Client: The target is a bacterial thioesterase domain-containing protein: MDTVSAAGLDDEGTALFHRTMPFTERLGIEVLRHSRELVVARLAHDASLCTLGGALHGGVLMSLADSAAAVCAFLNLPEGAQGTTTIESKTNFLRPVRGGHATASARPLHAGGRVIVVETEVRDDEGHLVAKVSQSQAVLRA

The starting nanobody, numbered sequentially along its chain, is: QVQLQESGGGLVQPGGSLRLSCAASGFTFGDYGMYWVRQAPEKGLEWVSTILRSGDRTYYKDSVKGRFTVSRDNAKNTLYLQMNSLKPEDAAQYYCATPRYLFQLNSDYRGQGTQVTVSS

Predicted complex (target, then binder):
């Protein structure tokens, strides 16, 4: 079941992001949905997050996607696992974001006993794909 | 060694109030976000509320919003949950918790809990 509030925000998911990853609070990341199948998080365009010319900095998009993928992997841990850690993240930047929000949608591509691979699409408010991210998470046991 | 000790539970009538406390030791309390979860008999853990390290941001499950207030006193290493207008569905064992390490599922620290019972 979706945990999206009446305003479209997922307060439990946002609290999870901010309490486990303080950087996500610093970036103003809000969660719209968190589940094993899909984690959706966004951040607002802001001048302090931009590169020259007013587009969101690529590192900001990477940070948004990294955070969504990490939680997606966490929710897909097999029984008995202790946690995850990121071993690789690759981002293809396809389009700038010059206003509105950047929204990341993270889905498990592979959820194995030792590795979880998460694929994340970042889109602008008009639905254009602005970045595609593949991230591999090691499953931690003991 | 991290220790979390909940207290303040008890029996209360519907509409009543309780204030839960969580005494923390063994870590730098002010560097960590804290949260409350609860568990009714034969139910899973349910997130209730979160407060970030400075205390300036709080988050609540919709069903408790407006009735519960989470707060912290970093000088006393104590987390609080003020529960007003209690309902039978709030009856549960309440636990305070803090993340131990990023994305390490079974390593979050949690106390032994305090029981909240709401008479019908």
């Amino acid at each position: 079941m979706d945990t999206v509030s009446a305003a479209g925000l997922d307060d439990e998911g946002t609290a999870l992001f901010h309490r486990t990853m303080p950087f996500t609070e610093r970036l103003g990341i809000e969660v719209l949905r968190h589940s094993r199948e899909l984690v959706v998080a966004r951040l607002a365009h802001d001048a302090s997050l931009c590169t020259l010319g007013g587009a969101l900095h690529g590192g900001v998009l990477m940070s948004l996607a990294d955070s969504a993928a990490a939680v997606c992997a966490f929710l897909n841990l097999p029984e008995g696992a202790q946690g995850t850690t990121t071993i690789e993240s690759k981002t293809n930047f396809l389009r700038p974001v010059r206003g509105g929000h950047a929204t990341a949608s993270a889905r498990p591509l592979h959820a194995g006993g030792r590795v979880i691979v998460v694929e994340t699409e970042v889109r602008d408010d008009e639905g254009h794909l602005v970045a595609k991210v593949s991230q591999s998470q090691a499953v931690l046991r003991a | 060694q991290v220790q979390l000790q909940e207290s303040g539970g008890g029996l209360v009538q519907p509409g009543g109030s309780l204030r839960l406390s969580c005494a923390a030791s063994g870590f730098t309390f002010g560097d960590y976000g804290m949260y409350w979860v609860r568990q009714a008999p034969e139910k899973g853990l349910e997130w209730v509320s979160t407060i970030l390290r400075s205390g300036d941001r709080t988050y609540y499950k919709d069903s408790v919003k407006g009735r519960f207030t989470v707060s912290r006193d970093n000088a006393k290493n104590t987390l609080y949950l003020q529960m007003n207008s209690l309902k039978p569905e709030d009856a549960a064992q309440y636990y305070c918790a803090t993340p131990r390490y990023l994305f390490q599922l079974n390593s979050d620290y949690r106390g032994q809990g305090t029981q909240v019972t709401v008479s019908s």

Consultant: All the structures and binding outcomes here are computed predictions, with no measurement behind them.

Client: What does F103E do, in the binder's CDR3?

Consultant: Predicted binding is weaker. Binder Phe103 lies against the target's Met21, Ala70, Val71 and Phe74, and its backbone hydrogen-bonds to that of target Thr84. With glutamate, the model finds no reliable placement for the binder, probably because burying a charge in this hydrophobic patch is costly. The starting design remains the reference, the best so far against which each variant is compared.

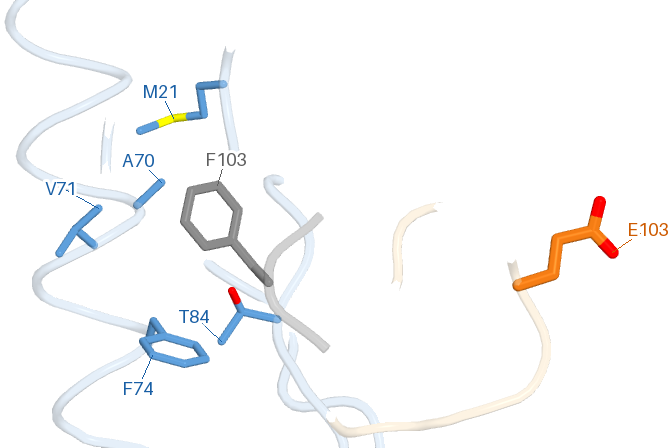
F103E laid onto the reference pose, with the old side chain gray, the new one orange, and target Met21, Ala70, Val71, Phe74 and Thr84 blue. Each close-up shows one of several predicted models, with close polar atoms joined by dashes; the text follows the consensus of the predictions, so the two can differ.

Client: And L52M, in CDR2?

Consultant: Expected affinity is about the same. Binder Leu52 rests against target His18, Arg19 and Glu25, and methionine keeps those neighbors. Either nonpolar side chain seems able to cover the carbon-rich parts of these polar residues. The reference keeps leucine.

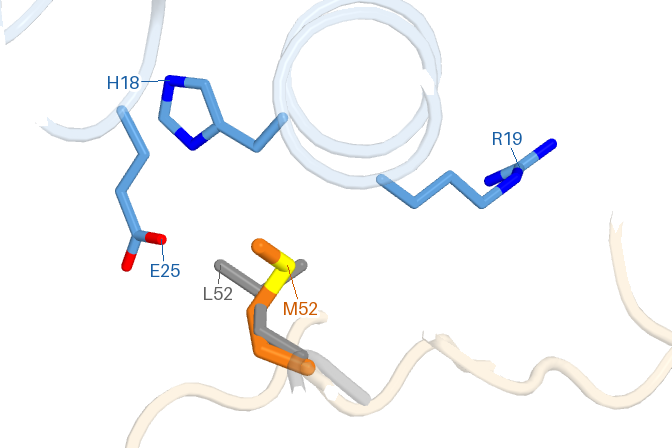
L52M beside target His18, Arg19 and Glu25.

Client: What about L52Q at the same position?

Consultant: That variant is far less likely to bind, by the model. No dependable pose emerges to replace leucine's packing against target His18, Arg19 and Glu25. Glutamine is close to methionine in size, so its polar amide is a likelier cause than its bulk.

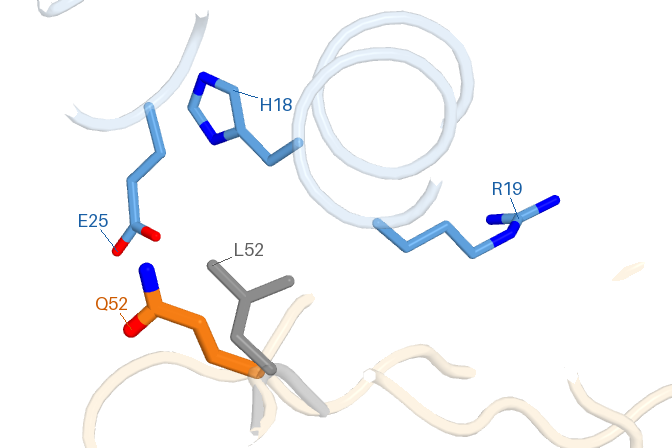
L52Q laid onto the reference pose, with target His18, Arg19 and Glu25.

Client: How does P99L, in CDR3, fare?

Consultant: It is expected to reduce affinity sharply. Binder Pro99 sits against target Thr20, whereas the leucine variant cannot be placed with confidence. Proline is compact and restricts the backbone, so leucine may loosen the loop or crowd the target helix.

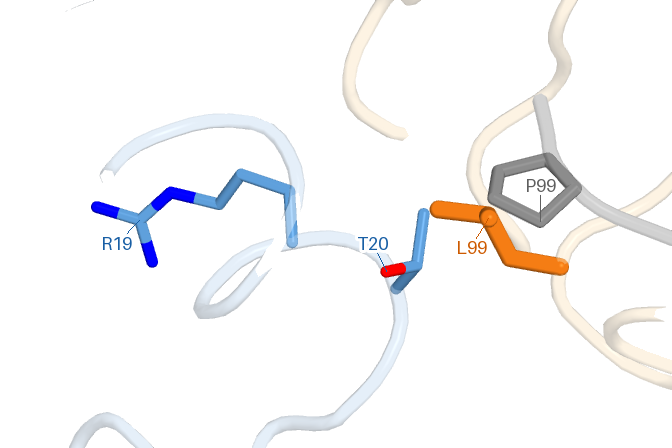
P99L with target Arg19 and Thr20.

Client: Further along that loop, what comes of L102A?

Consultant: Predicted binding is much stronger, and this variant becomes the reference. Binder Leu102 presses against target Thr20, while alanine only grazes it. Binder Tyr59 also stops packing against target His18, so the contacts do not explain the gain. Possibly a small nonpolar side chain lets the loop settle with less strain.

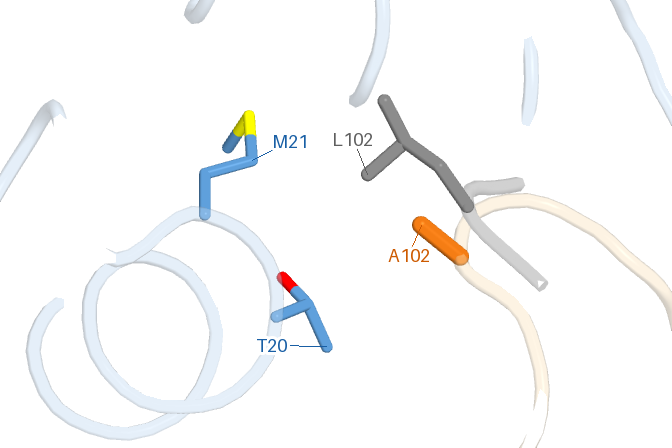
L102A near target Thr20 and Met21.

Client: With Ala102 in place, what does Y35L do in CDR1?

Consultant: The model makes binding much less likely. Binder Tyr35 lies against target Arg19, and with leucine the pose becomes uncertain. An aromatic ring offers a flat, electron-rich face that suits arginine's positive charge, which may be what leucine lacks.

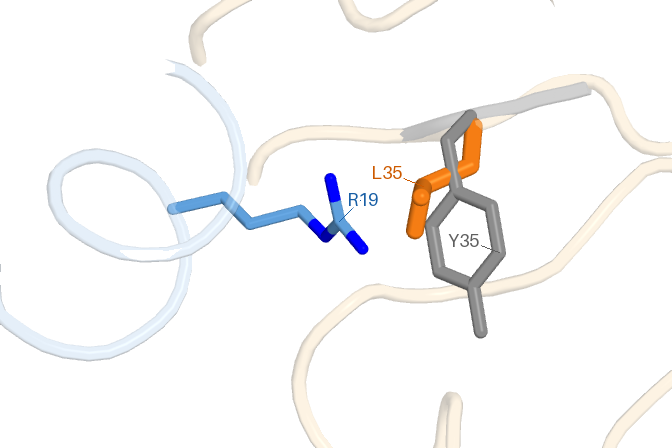
Y35L laid onto the reference pose, beside target Arg19.

Client: And Y35S?

Consultant: Predicted binding is far weaker. Serine hardly reaches target Arg19, and the binder shifts. Its Asp108 gains a salt bridge to Arg19, but its Thr50 loses a hydrogen bond to that residue, and its Tyr59 and Pro99 come away from target Thr14 and Thr20, respectively. The new charge pair apparently cannot make up for the arrangement tyrosine supports.

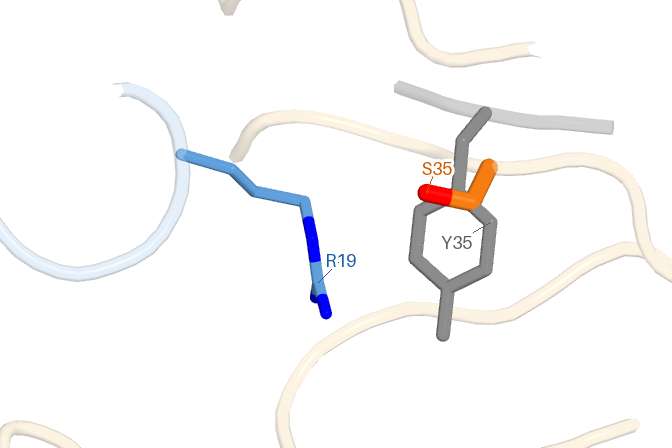
Y35S with target Arg19.

Client: What happens with Y35R?

Consultant: It is expected to reduce affinity greatly. The ring that meets target Arg19 is gone, and no convincing complex is predicted. Setting another positive charge beside that arginine plausibly adds repulsion to the lost packing.

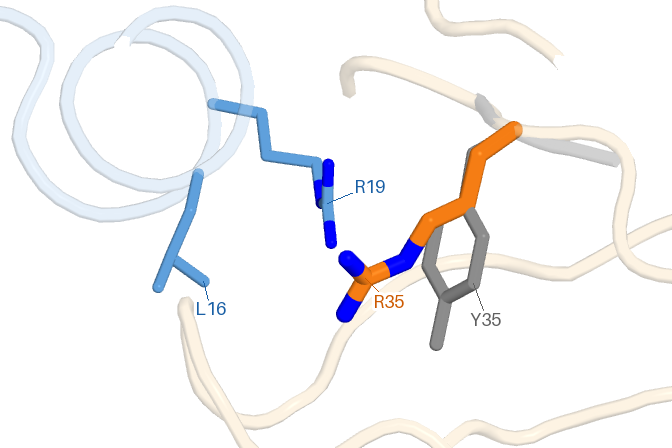
Y35R laid onto the reference pose, with target Leu16 and Arg19.

Client: Nearby in CDR1, how does G33A compare?

Consultant: This variant is more likely to bind, by the model. Binder Gly33 has no lasting contact with the target, while alanine reaches target Arg19. Its methyl group probably fills a little space beside the arginine. Binder Pro99 gives up target Thr20, although it lies against Arg19 in this design. The reference now carries G33A+L102A.

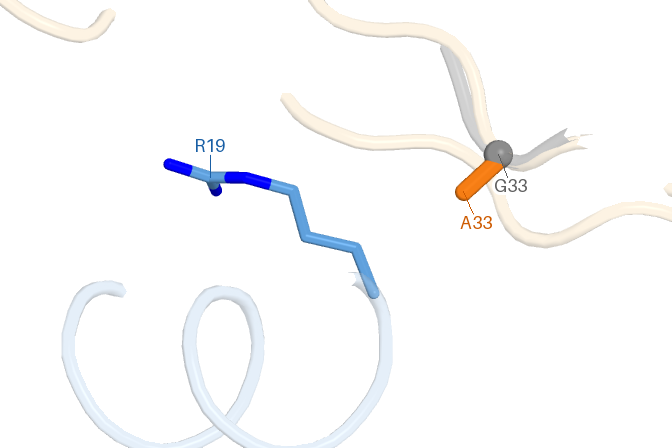
G33A beside target Arg19.

Client: Back in CDR3, what is the effect of F103I?

Consultant: Predicted binding is much weaker. Isoleucine keeps target Phe74 but loses phenylalanine's contacts with Met21, Ala70 and Val71, along with the backbone hydrogen bond to Thr84. Binder Leu105 also stops packing against target Leu77 and Gln82. Hydrophobicity alone seems insufficient: the shorter, branched side chain probably cannot fill the space as the ring does.

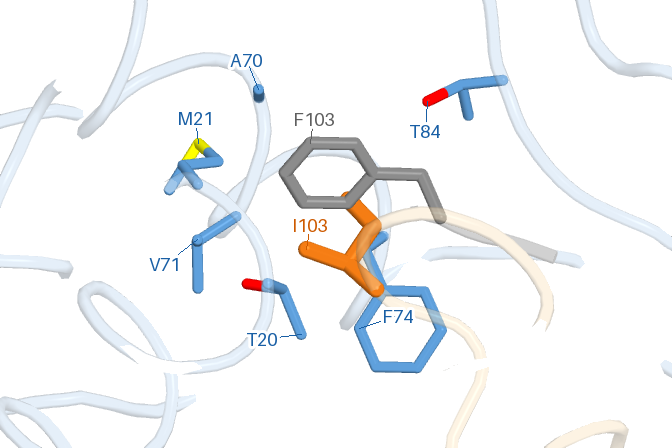
F103I among target Thr20, Met21, Ala70, Val71, Phe74 and Thr84.

Client: What does P99Y give?

Consultant: Expected affinity falls steeply. Where binder Pro99 touches target Arg19, tyrosine touches both Arg19 and Thr20, and binder Ala102 gains contact with Thr20 too. These added contacts do not account for the result. Taken with P99L, it suggests that proline's small size or backbone constraint matters here.

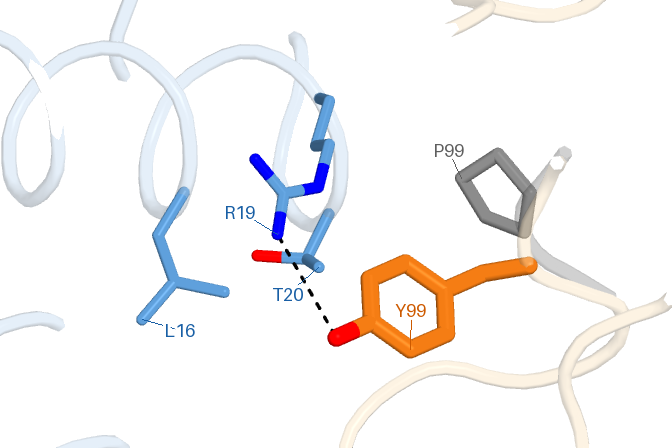
P99Y with target Leu16, Arg19 and Thr20.

Client: How about Q104D, also in CDR3?

Consultant: By the model, it is far less likely to bind. In the reference, binder Gln104 only brushes target Phe74, Gln82 and Gly83, yet aspartate leaves the complex without a trustworthy pose. A charge held close to the backbone may be hard to accommodate beside these uncharged residues.

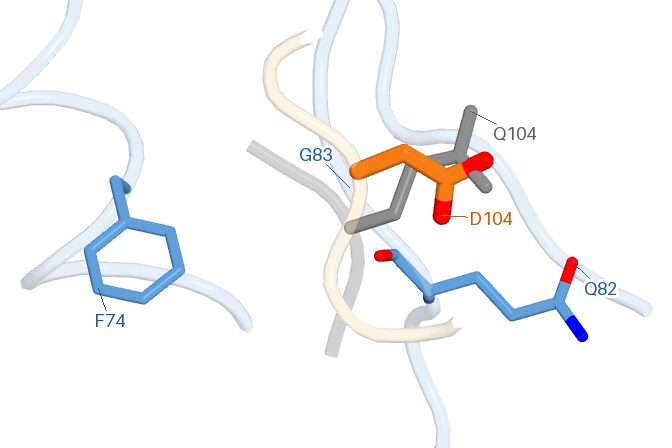
Q104D near target Phe74, Gln82 and Gly83.

Client: And A102D?

Consultant: This mutation is expected to reduce affinity substantially. Alanine's light touch on target Thr20 gives way to an aspartate with no stable partner, and the binder moves. Binder Pro99, Phe103 and Gln104 pick up target Thr20, Leu140 and Thr85, respectively, but Phe103 leaves target Met21, Ala70 and Val71. The charge may do its harm by drawing the neighboring ring out of its hydrophobic seat.

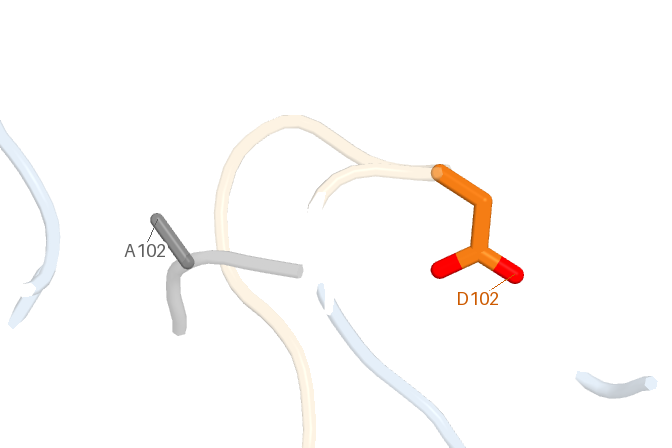
A102D, with the reference binder laid onto the variant's pose.

Client: Where does F103S stand?

Consultant: Its predicted binding is far weaker. Serine holds none of phenylalanine's contacts, and the pose changes. Binder Leu105 moves onto target Thr20 and Ala70, losing Leu77 and its backbone hydrogen bond with Gln82, while binder Tyr59 trades packing against target Thr14 for His18. Together with the glutamate and isoleucine variants, this points to Phe103 as an anchor for the loop.

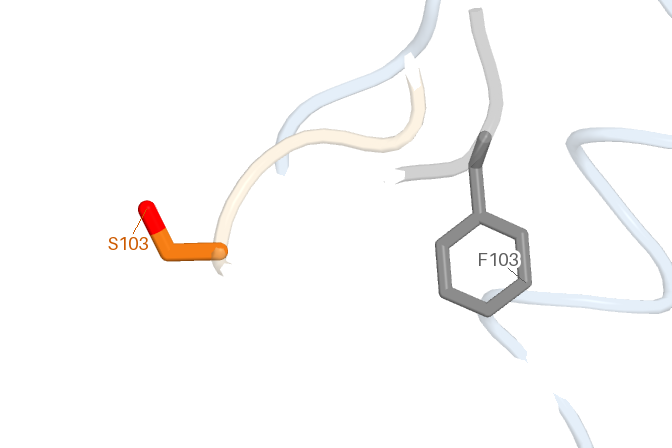
F103S, with the reference binder overlaid on the variant's pose.

Client: Returning to CDR1, what about Y35Q?

Consultant: Binding becomes much less likely in the model. Tyrosine's contact with target Arg19 gives way to an unresolved pose. Glutamine can form hydrogen bonds but, like leucine, serine and arginine, has no aromatic ring, which is the simplest explanation for all these results.

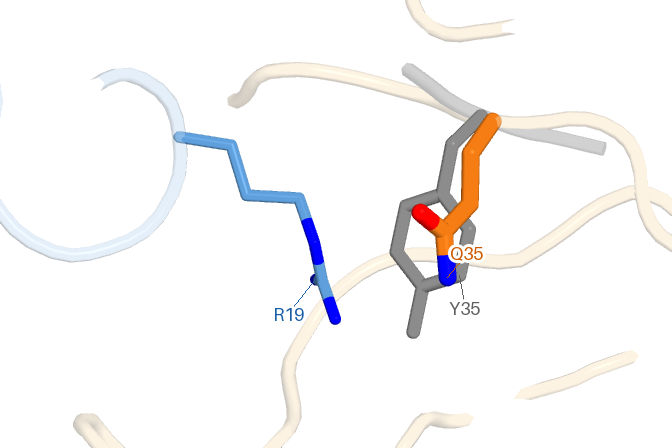
Y35Q beside target Arg19.

Client: What does Q104M do in CDR3?

Consultant: It is expected to enhance affinity. Binder Gln104 merely skims target Phe74, Gln82 and Gly83, whereas methionine settles against Gln82. A flexible nonpolar chain probably lies along this target strand more readily than an amide or a charged aspartate. Met104 joins Ala33 and Ala102 in the reference.

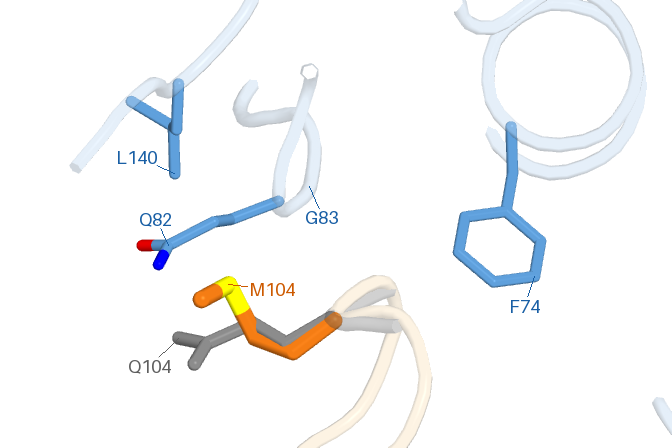
Q104M with target Phe74, Gln82, Gly83 and Leu140.

Client: And next to it, L105W?

Consultant: Predicted binding is much weaker. Binder Leu105 fits against target Phe74, Leu77 and Gln82, and shares a backbone hydrogen bond with Gln82. Tryptophan retains only the Phe74 contact. Its large ring system probably does not fit while the backbone stays close to the target strand.

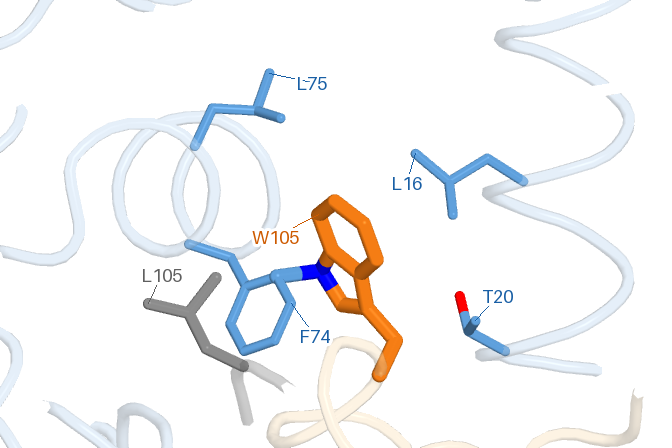
L105W, with the reference binder laid onto the variant's pose, near target Leu16, Thr20, Phe74 and Leu75.

Client: Which design ranks highest overall?

Consultant: It is G33A+L102A+Q104M, whose predicted binding is much stronger than the starting design's and whose interface is modelled with confidence: QVQLQESGGGLVQPGGSLRLSCAASGFTFGDYAMYWVRQAPEKGLEWVSTILRSGDRTYYKDSVKGRFTVSRDNAKNTLYLQMNSLKPEDAAQYYCATPRYAFMLNSDYRGQGTQVTVSS

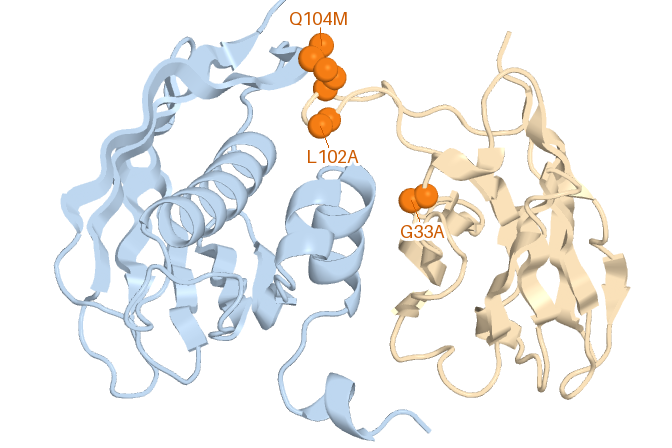
The final complex, with the target pale blue, the binder pale orange and the side chains of G33A+L102A+Q104M as orange spheres.

Client: What does this target want from a binder?

Consultant: The predictions favor close packing around target Arg19, using the binder's aromatic Tyr35, small Ala33, compact Pro99 and a leucine or methionine at 52, with a hydrogen bond from Thr50. Along the same helix, binder Trp47 covers target Asp11, Glu12 and Ala15, binder Tyr59 hydrogen-bonds to target His18, and binder Lys65 forms a salt bridge with target Asp11. No variant probes positions 47, 50, 59 or 65, so their preferences remain open.

In CDR3, the predictions favor Phe103 on the target's hydrophobic patch of Met21, Ala70, Val71 and Phe74, and Leu105 against target Phe74 and Leu77, with their backbones bonded to target Thr84 and Gln82, respectively. Alanine at binder position 102 and methionine at 104 do best among the residues compared.

They disfavor negative charge at binder positions 102 to 104, loss of the ring at 35 or 103, polar glutamine at 52, and bulkier residues at 99 or 105. Added contacts alone are a poor guide, since predicted binding weakens when Tyr99 touches more of the target and strengthens when Ala102 touches less.